The target is a histidine kinase from Gloeobacter.

Target sequence: MFDDWRIRYLLECLPQIAWTARANGALDCCNKRALDYTGMSGEQLQGWGWKAVVHPKDLPSCLQRGYKATRTGTSYAMEYRLRAGDGNYRWHLMQVQPIRDAEGRIAQWFGTCTDIDAYKSCIRPASDGESGQHES

Starting antibody Fv, with its heavy (HC) and light (LC) chains each numbered sequentially: VH: QVQLQQSGAELVRPGASVTLSCKASGYTFTSHLMHWVKQTPVHGLEWIGTILPIFGVTAYNQKFKGKAILTAGKSSSTAYMELRSLTSEDSAVYYCTGLNSVLDYWGQGTLVTVSA VL: DVVMTQTPLSLPVSLGDQASISCRSSQSVVHSNGETGLHWYLQKPGQSPNLLIYKVSNRASGVPDRFSGSGSGTDFTLKISRVEAEDLGVYFCSQTSPKSDTFGGGTKLEIK

Predicted complex (target, then binder):
């Protein structure tokens, strides 16, 4: 558990959103960067409150990947959109790892979310939202 | 049941580098802090730095920035410290220690001797 | 940097004596959660340091009740009510803060 104040200090130094979840995926703790980005309190994000900040189109695959991970016990990564406090969505790379107890059972999940929106913008075609329809 | 087993003594020449290892057992290595401490007769015990293996995040004593590089092998439950550009002032006993904010478990120490 | 000043440097005793070791920090070692990151270690000859007291006054597992810690702010004390032969060695205080650990210079407890 990351309730140790020294571990908390290191998590606050990360240039990424950092979070922990219970074995079932319910959010346990996150760093200040998560609060600052989403504009939400830790209490609002805790448990399953984090679902509210995942883009509706990305939430089903996010939940599916999380469910698959809990059954397989494997690390995973995915890209998804998180809502900022201003209401705008930005692409993030989420990377998730299990923490196991001495019996090999999943005790917690750790994850980071890295803002990759600038990278995604560089890859997209340099045209308005309808140019893809136009070009096809 | 917690054990920290350090690598053996090192005899090295000035200017070289050396990597020390610390194998952890009896606890969840990836989610606990690992610290490194230097001991000399002149300066006593000096904290070098700390790593949280699951994120690979480190913090260093300013005195040892550029001298020491901390890494961890998560699957092997092993912490590493590289000491670079060795001088006679780096001759010391080096400990790995944990867990978390209280240093309640210590390795047996690794003697590093830098000899011209 | 938090400087830890430990006195005395050497403490000669007879077995059965009471012993007292002082540790002073250059600044407060109380964290935002109210905990005090002040700890005591004993290093016996040829051994690694061993934790005796954590967070000012809490005895580590297996440490006899003849050891006690006290203090507040910047001034802390380790007491041994009746020194035994197994207590001989070098005692260190330390502080643990979010940014660093620092150690006192040590106190050698030895037979006079």
């Amino acid at each position: 558990m990351f309730d140790d104040w020294r571990i908390r200090y290191l998590l606050e130094c990360l240039p990424q959103i950092a979070w922990t979840a219970r074995a079932n995926g319910a959010l346990d703790c996150c760093n200040k960067r998560a609060l600052d980005y989403t504009g939400m309190s830790g209490e609002q994000l805790q448990g399953w409150g984090w679902k509210a900040v995942v883009h509706p189109k990305d939430l089903p695959s996010c939940l599916q990947r999380g469910y698959k991970a809990t059954r397989t016990g494997t690390s995973y990564a995915m890209e998804y959109r998180l809502r900022a406090g201003d209401g705008n969505y930005r692409w993030h790379l989420m990377q998730v790892q299990p923490i196991r107890d001495a019996e090999g059972r999943i005790a917690q999940w750790f994850g980071t979310c890295t803002d990759i929106d600038a990278y995604k913008s560089c890859i997209r075609p340099a045209s308005d939202g309808e140019s893809g329809q136009h070009e096809s | 049941q917690v054990q920290l087993q350090q690598s053996g003594a090192e005899l090295v020449r000035p200017g070289a580098s050396v990597t020390l290892s610390c194998k952890a057992s009896g606890y969840t290595f990836t989610s606990h802090l690992m610290h490194w401490v230097k001991q000399t007769p002149v300066h006593g015990l000096e904290w070098i730095g700390t790593i949280l293996p699951i994120f690979g995040v480190t913090a260093y004593n300013q005195k040892f920035k550029g001298k020491a590089i901390l890494t961890a092998g998560k699957s092997s439950s092993t912490a590493y410290m590289e000491l670079r550009s060795l001088t006679s002032e780096d001759s010391a006993v080096y400990y790995c220690t944990g867990l978390n904010s209280v240093l309640d478990y210590w390795g047996q120490g690794t003697l590093v001797t830098v000899s011209a | 940097d938090v400087v830890m000043t430990q006195t005395p440097l050497s403490l000669p005793v007879s077995l059965g004596d009471q012993a007292s070791i002082s540790c002073r920090s250059s600044q407060s070692v109380v964290h935002s959660n109210g905990e005090t990151g002040l700890h005591w270690y004993l290093q016996k000859p040829g051994q690694s340091p061993n934790l005796l007291i954590y967070k000012v006054s809490n005895r580590a597992s297996g440490v006899p009740d003849r050891f006690s810690g006290s203090g507040s702010g910047t001034d802390f004390t380790l007491k041994i009510s009746r020194v035994e032969a197994e207590d001989l060695g070098v005692y260190f205080c330390s502080q643990t803060s979010p940014k660093s650990d620092t150690f006192g210079g040590g106190t050698k407890l030895e037979i006079k």

All structures and binding changes here are computed predictions, not measurements.

Q: HC Ser31, in CDR-H1, rests against target Ile99. Would HC S31D be expected to tighten or loosen the grip on the target?

A: Loosen it greatly, so Ser31 stays. The candidate has no reliably predicted pose. A charge is probably costly beside the nonpolar target Ile99.

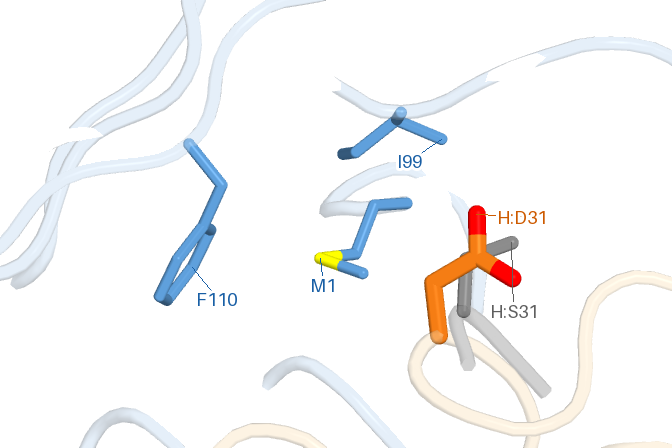
HC S31D, with the old side chain in gray, the new one in orange, and target Met1, Ile99 and Phe110 in blue. Only one of the repeated predictions is pictured each time, with dashes for its possible hydrogen bonds; the text counts only contacts that most of the models share.

Q: HC Asn100, in CDR-H3, lies against target Asp4. Could you check whether HC N100Y gives the target a stronger predicted partner?

A: Yes, a stronger one, and the edit is kept. Tyrosine still contacts target Asp4, while target Arg6 gains hydrogen bonds with HC Ser101 and LC Ser97, plus contact with HC Thr50. These gains may outweigh the lost hydrogen bond from HC Ile54's backbone to target Gln97.

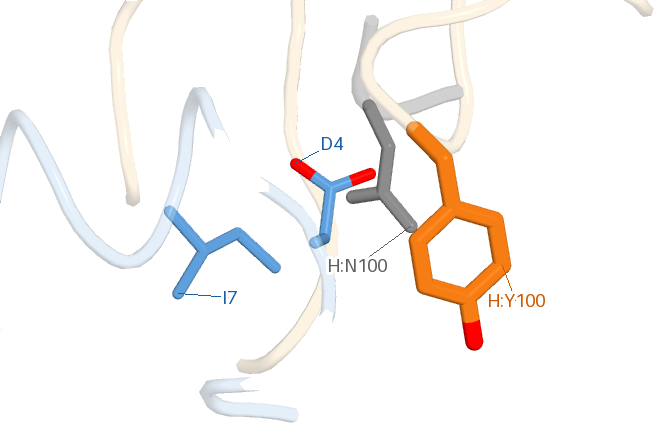
HC N100Y beside target Asp4 and Ile7.

Q: LC Gly37, in CDR-L1, grazes target Trp5. Can you tell me whether LC G37V damages the interface?

A: Yes, predicted binding suffers, and glycine stays. Valine presses against target Trp5, but HC Thr50 loses its packing against target Arg6. The added bulk may disturb the neighboring fit.

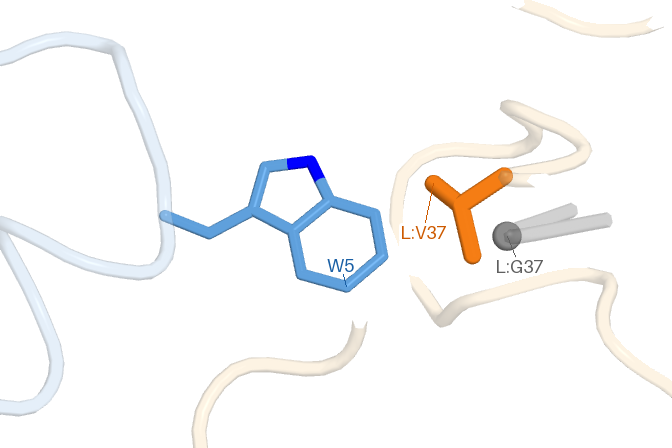
LC G37V beside target Trp5.

Q: HC Leu52, in CDR-H2, lightly brushes target Ile7, Leu10 and Leu11. Does HC L52Q reduce predicted affinity?

A: Yes, sharply, so the edit is dropped. No dependable pose emerges, but a polar amide probably suits this hydrophobic helix face poorly.

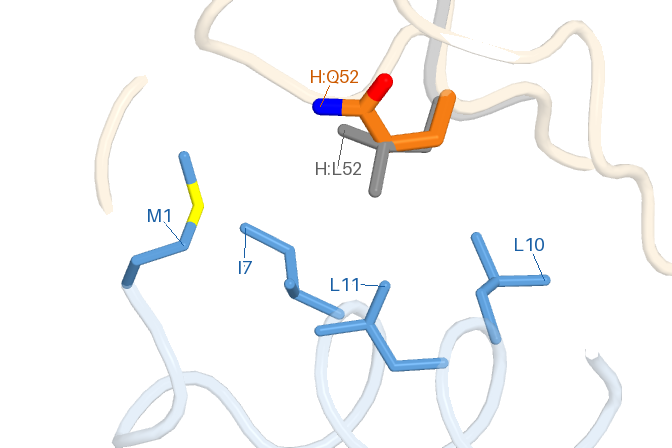
HC L52Q, laid onto the earlier design's pose, with target Met1, Ile7, Leu10 and Leu11.

Q: LC Ser97, in CDR-L3, hydrogen-bonds through its backbone to target Arg6. If LC S97G were the only difference from the best design so far, would predicted binding remain the same?

A: Yes, about the same, and serine is retained. Glycine makes the same backbone bond, which suggests the side chain contributes little.

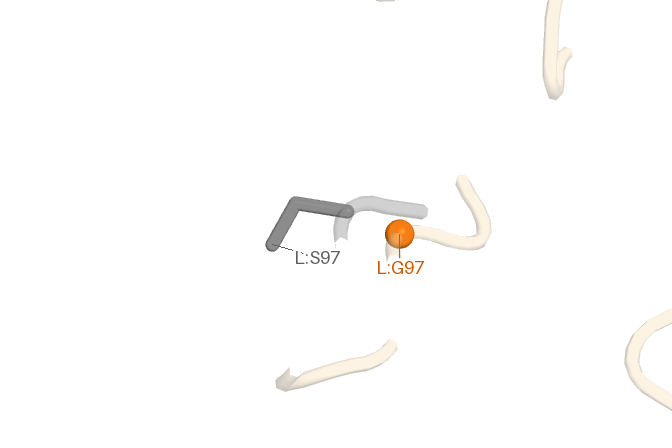
LC S97G, with no target residue near enough to draw.

Q: HC Phe55, in CDR-H2, contacts target Leu11, Leu14, Phe110 and Thr112. If the best design so far acquires HC F55L, which way does predicted binding move?

A: Upward, and the edit carries forward. Leucine keeps those contacts except target Leu11. HC Leu52 now settles against target Ile7 and Leu11, and HC Ser31 reaches target Met1. A smaller hydrophobic side chain may let its neighbors sit closer.

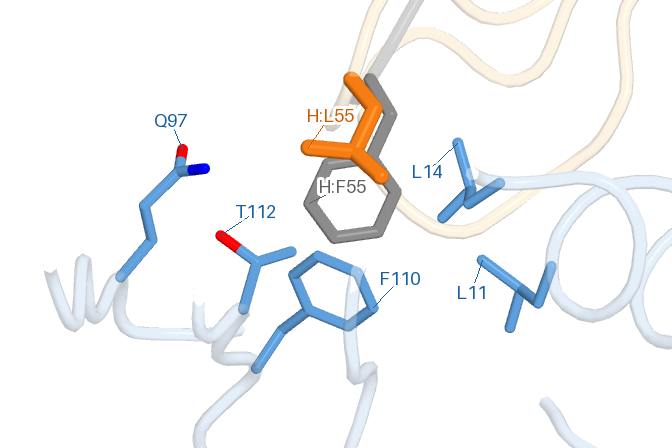
HC F55L among target Leu11, Leu14, Gln97, Phe110 and Thr112.

Q: HC Leu33, in CDR-H1, sits against target Arg6 and Ile7. Would HC L33H tighten or loosen the modelled grip?

A: Loosen it severely, so leucine stays. The candidate cannot be placed with confidence. A rigid, polar ring may fit poorly against target Ile7 and the hydrocarbon part of Arg6.

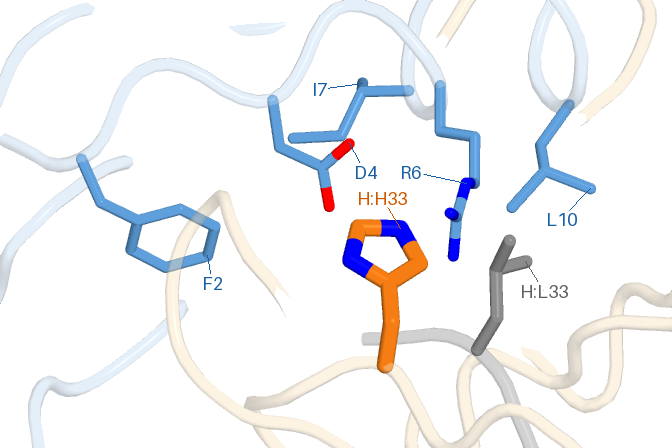
HC L33H near target Phe2, Asp4, Arg6, Ile7 and Leu10.

Q: In CDR-H1, HC Thr28 hydrogen-bonds to the backbone of target Arg100, and HC Leu33 contacts target Arg6 and Ile7. Do HC T28P and HC L33E together make a stronger predicted partner?

A: No, a much weaker one, and neither is kept. Proline touches target Arg100 and Ala102 without the hydrogen bond, although HC Ser31 and His32 now bond to that arginine's backbone. Glutamate lies against target Phe2 instead, and HC Thr50 loses its bond to target Arg6. The interface appears to shift, and either edit could be responsible.

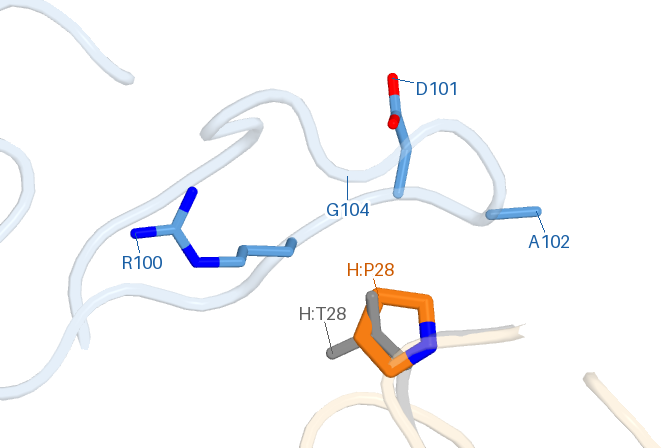
HC T28P, with the old binder laid onto the new pose, near target Arg100, Asp101 and Ala102.

Q: LC Thr96, in CDR-L3, now only skims target Trp5. Does LC T96S damage the interface?

A: No, predicted binding benefits, and serine is adopted. It touches target Trp5 just as lightly, so the contacts do not explain the gain.

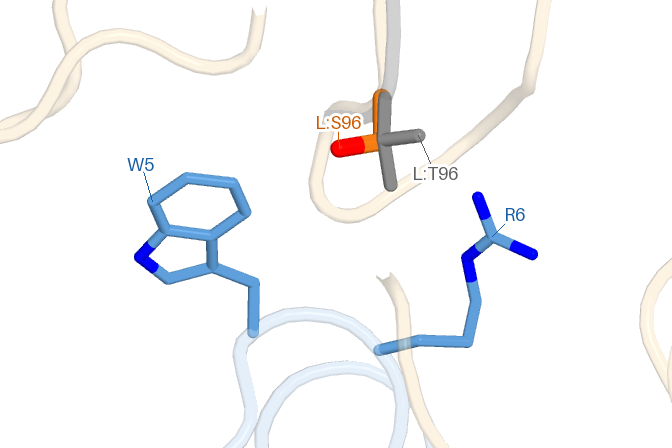
LC T96S beside target Trp5 and Arg6.

Q: HC His32, in CDR-H1, has no consistent target contact, while LC Asn33, in CDR-L1, grazes target Trp5. Do HC H32S and LC N33D together reduce predicted affinity?

A: No, they raise it, and both are kept. HC Ser32 also lacks lasting contact, but LC Asp33 lies against target Trp5 and hydrogen-bonds to it. A carboxylate is a good acceptor for the indole NH, which may explain the gain, though neither edit is tested alone.

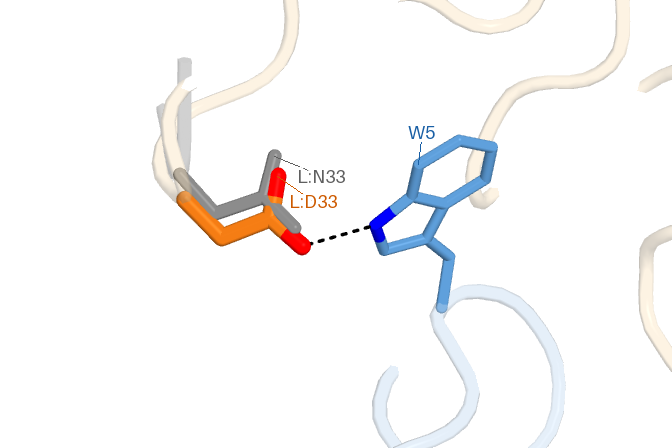
LC N33D beside target Trp5.

Q: HC Thr28 still hydrogen-bonds to the backbone of target Arg100. With HC T28Y as the only difference, would predicted binding remain the same?

A: No, it would decrease, so threonine stays. Tyrosine contacts target Arg100, Asp101 and Ala107 but loses the bond. A short hydroxyl side chain seems to suit this backbone better than a large ring.

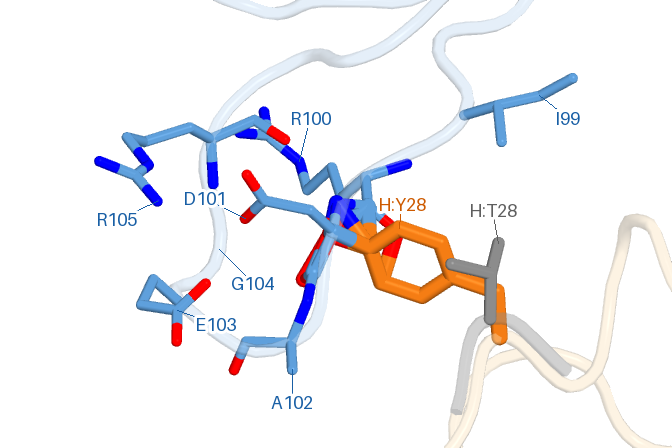
HC T28Y beside the target stretch from Ile99 to Arg105.

Q: HC Ser101, in CDR-H3, hydrogen-bonds to target Asp4 and the backbone of target Arg6. LC His31, in CDR-L1, rests on target Trp5. Which way would predicted binding move with HC S101Q and LC H31E?

A: Far downward, and both are discarded. Glutamate still contacts target Trp5, but glutamine loses serine's bonds and only brushes target Asp4. HC Tyr100 also loses contact with target Asp4 and Ile7. Glutamine may be too long here, though the two edits' effects cannot be separated.

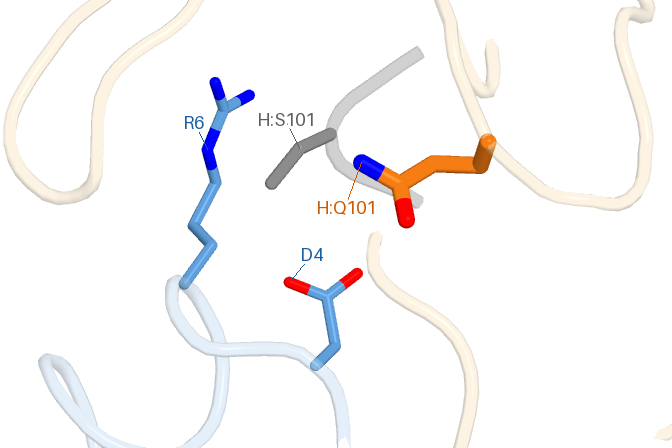
HC S101Q, with the old binder laid onto the new pose, near target Asp4 and Arg6.

Q: HC Thr50, in CDR-H2, hydrogen-bonds to target Arg6. So does the backbone of LC Pro98, in CDR-L3, which also contacts target Trp5 and Tyr9. Would HC T50Q with LC P98Q tighten or loosen the predicted grip?

A: Loosen it greatly, so neither is kept. HC Gln50 retains its bond, but LC Gln98 is left just skimming target Trp5. Hydrogen bonds from HC Ser101 to target Arg6 and from LC Asp33 to target Trp5 also disappear. Proline's rigidity may help shape its loop, but either edit could contribute.

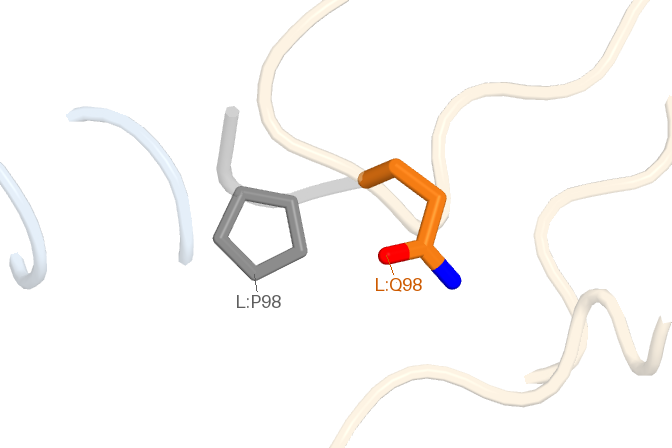
LC P98Q, with the old binder laid onto the new pose and no target residue near enough to draw.

Q: HC Leu52 now nestles against target Met1, Ile7 and Leu11. Does HC L52Y give a stronger predicted partner than the best design so far?

A: No, a weaker one, and leucine stays. Tyrosine touches the same residues and HC Ile54 gains packing against target Gln97, but HC Ser31 loses target Met1. The larger, more polar side chain probably fits this hydrophobic patch less well.

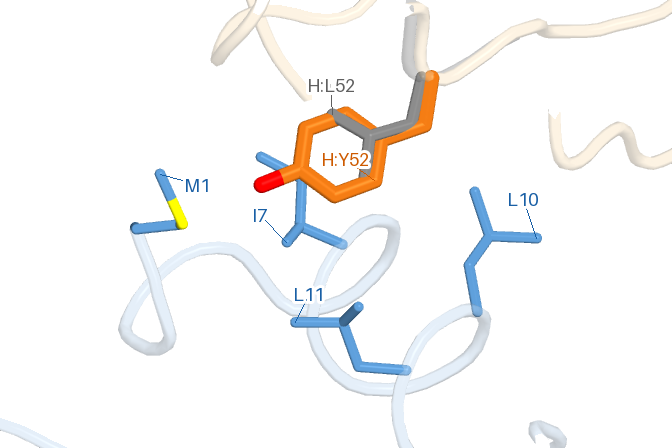
HC L52Y among target Met1, Ile7, Leu10 and Leu11.

The best design overall carries HC H32S, F55L and N100Y with LC N33D and T96S. It has a confidently modelled interface and is predicted to bind far better than the starting antibody.

Final sequences: VH: QVQLQQSGAELVRPGASVTLSCKASGYTFTSSLMHWVKQTPVHGLEWIGTILPILGVTAYNQKFKGKAILTAGKSSSTAYMELRSLTSEDSAVYYCTGLYSVLDYWGQGTLVTVSA VL: DVVMTQTPLSLPVSLGDQASISCRSSQSVVHSDGETGLHWYLQKPGQSPNLLIYKVSNRASGVPDRFSGSGSGTDFTLKISRVEAEDLGVYFCSQSSPKSDTFGGGTKLEIK

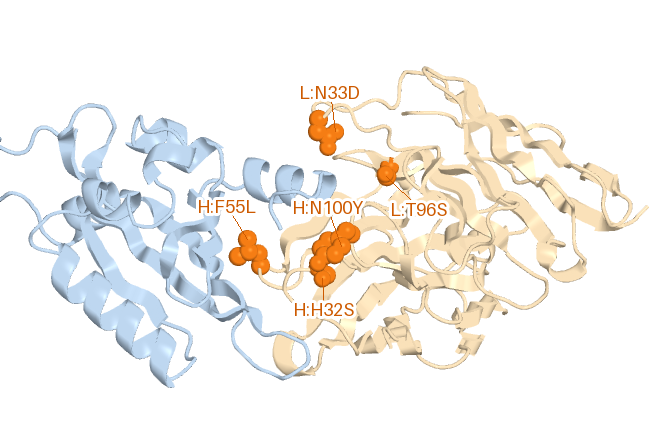
The final complex, with the target in pale blue, the binder in pale orange, and side chains that differ from the start as orange spheres.

The predictions favor a binder that surrounds target Asp4, Trp5 and Arg6 with well-placed polar groups. These include a small hydroxyl at HC 101 for Asp4, an acceptor such as LC Asp33 for Trp5, and HC Thr50, the CDR-L3 backbone and a salt bridge from LC Asp101 for Arg6. HC Tyr100 and LC Pro98 supply packing nearby, and small residues are preferred at LC 37 and 96.

For the hydrophobic surface formed by target Ile7, Leu11, Leu14 and Phe110, they favor leucine at HC 33, 52 and 55. At the edge, they favor HC Thr28 bonding to the target backbone. They disfavor a negative charge at HC 31, polar replacements at HC 33 or 52, and added bulk that displaces existing hydrogen bonds or packing.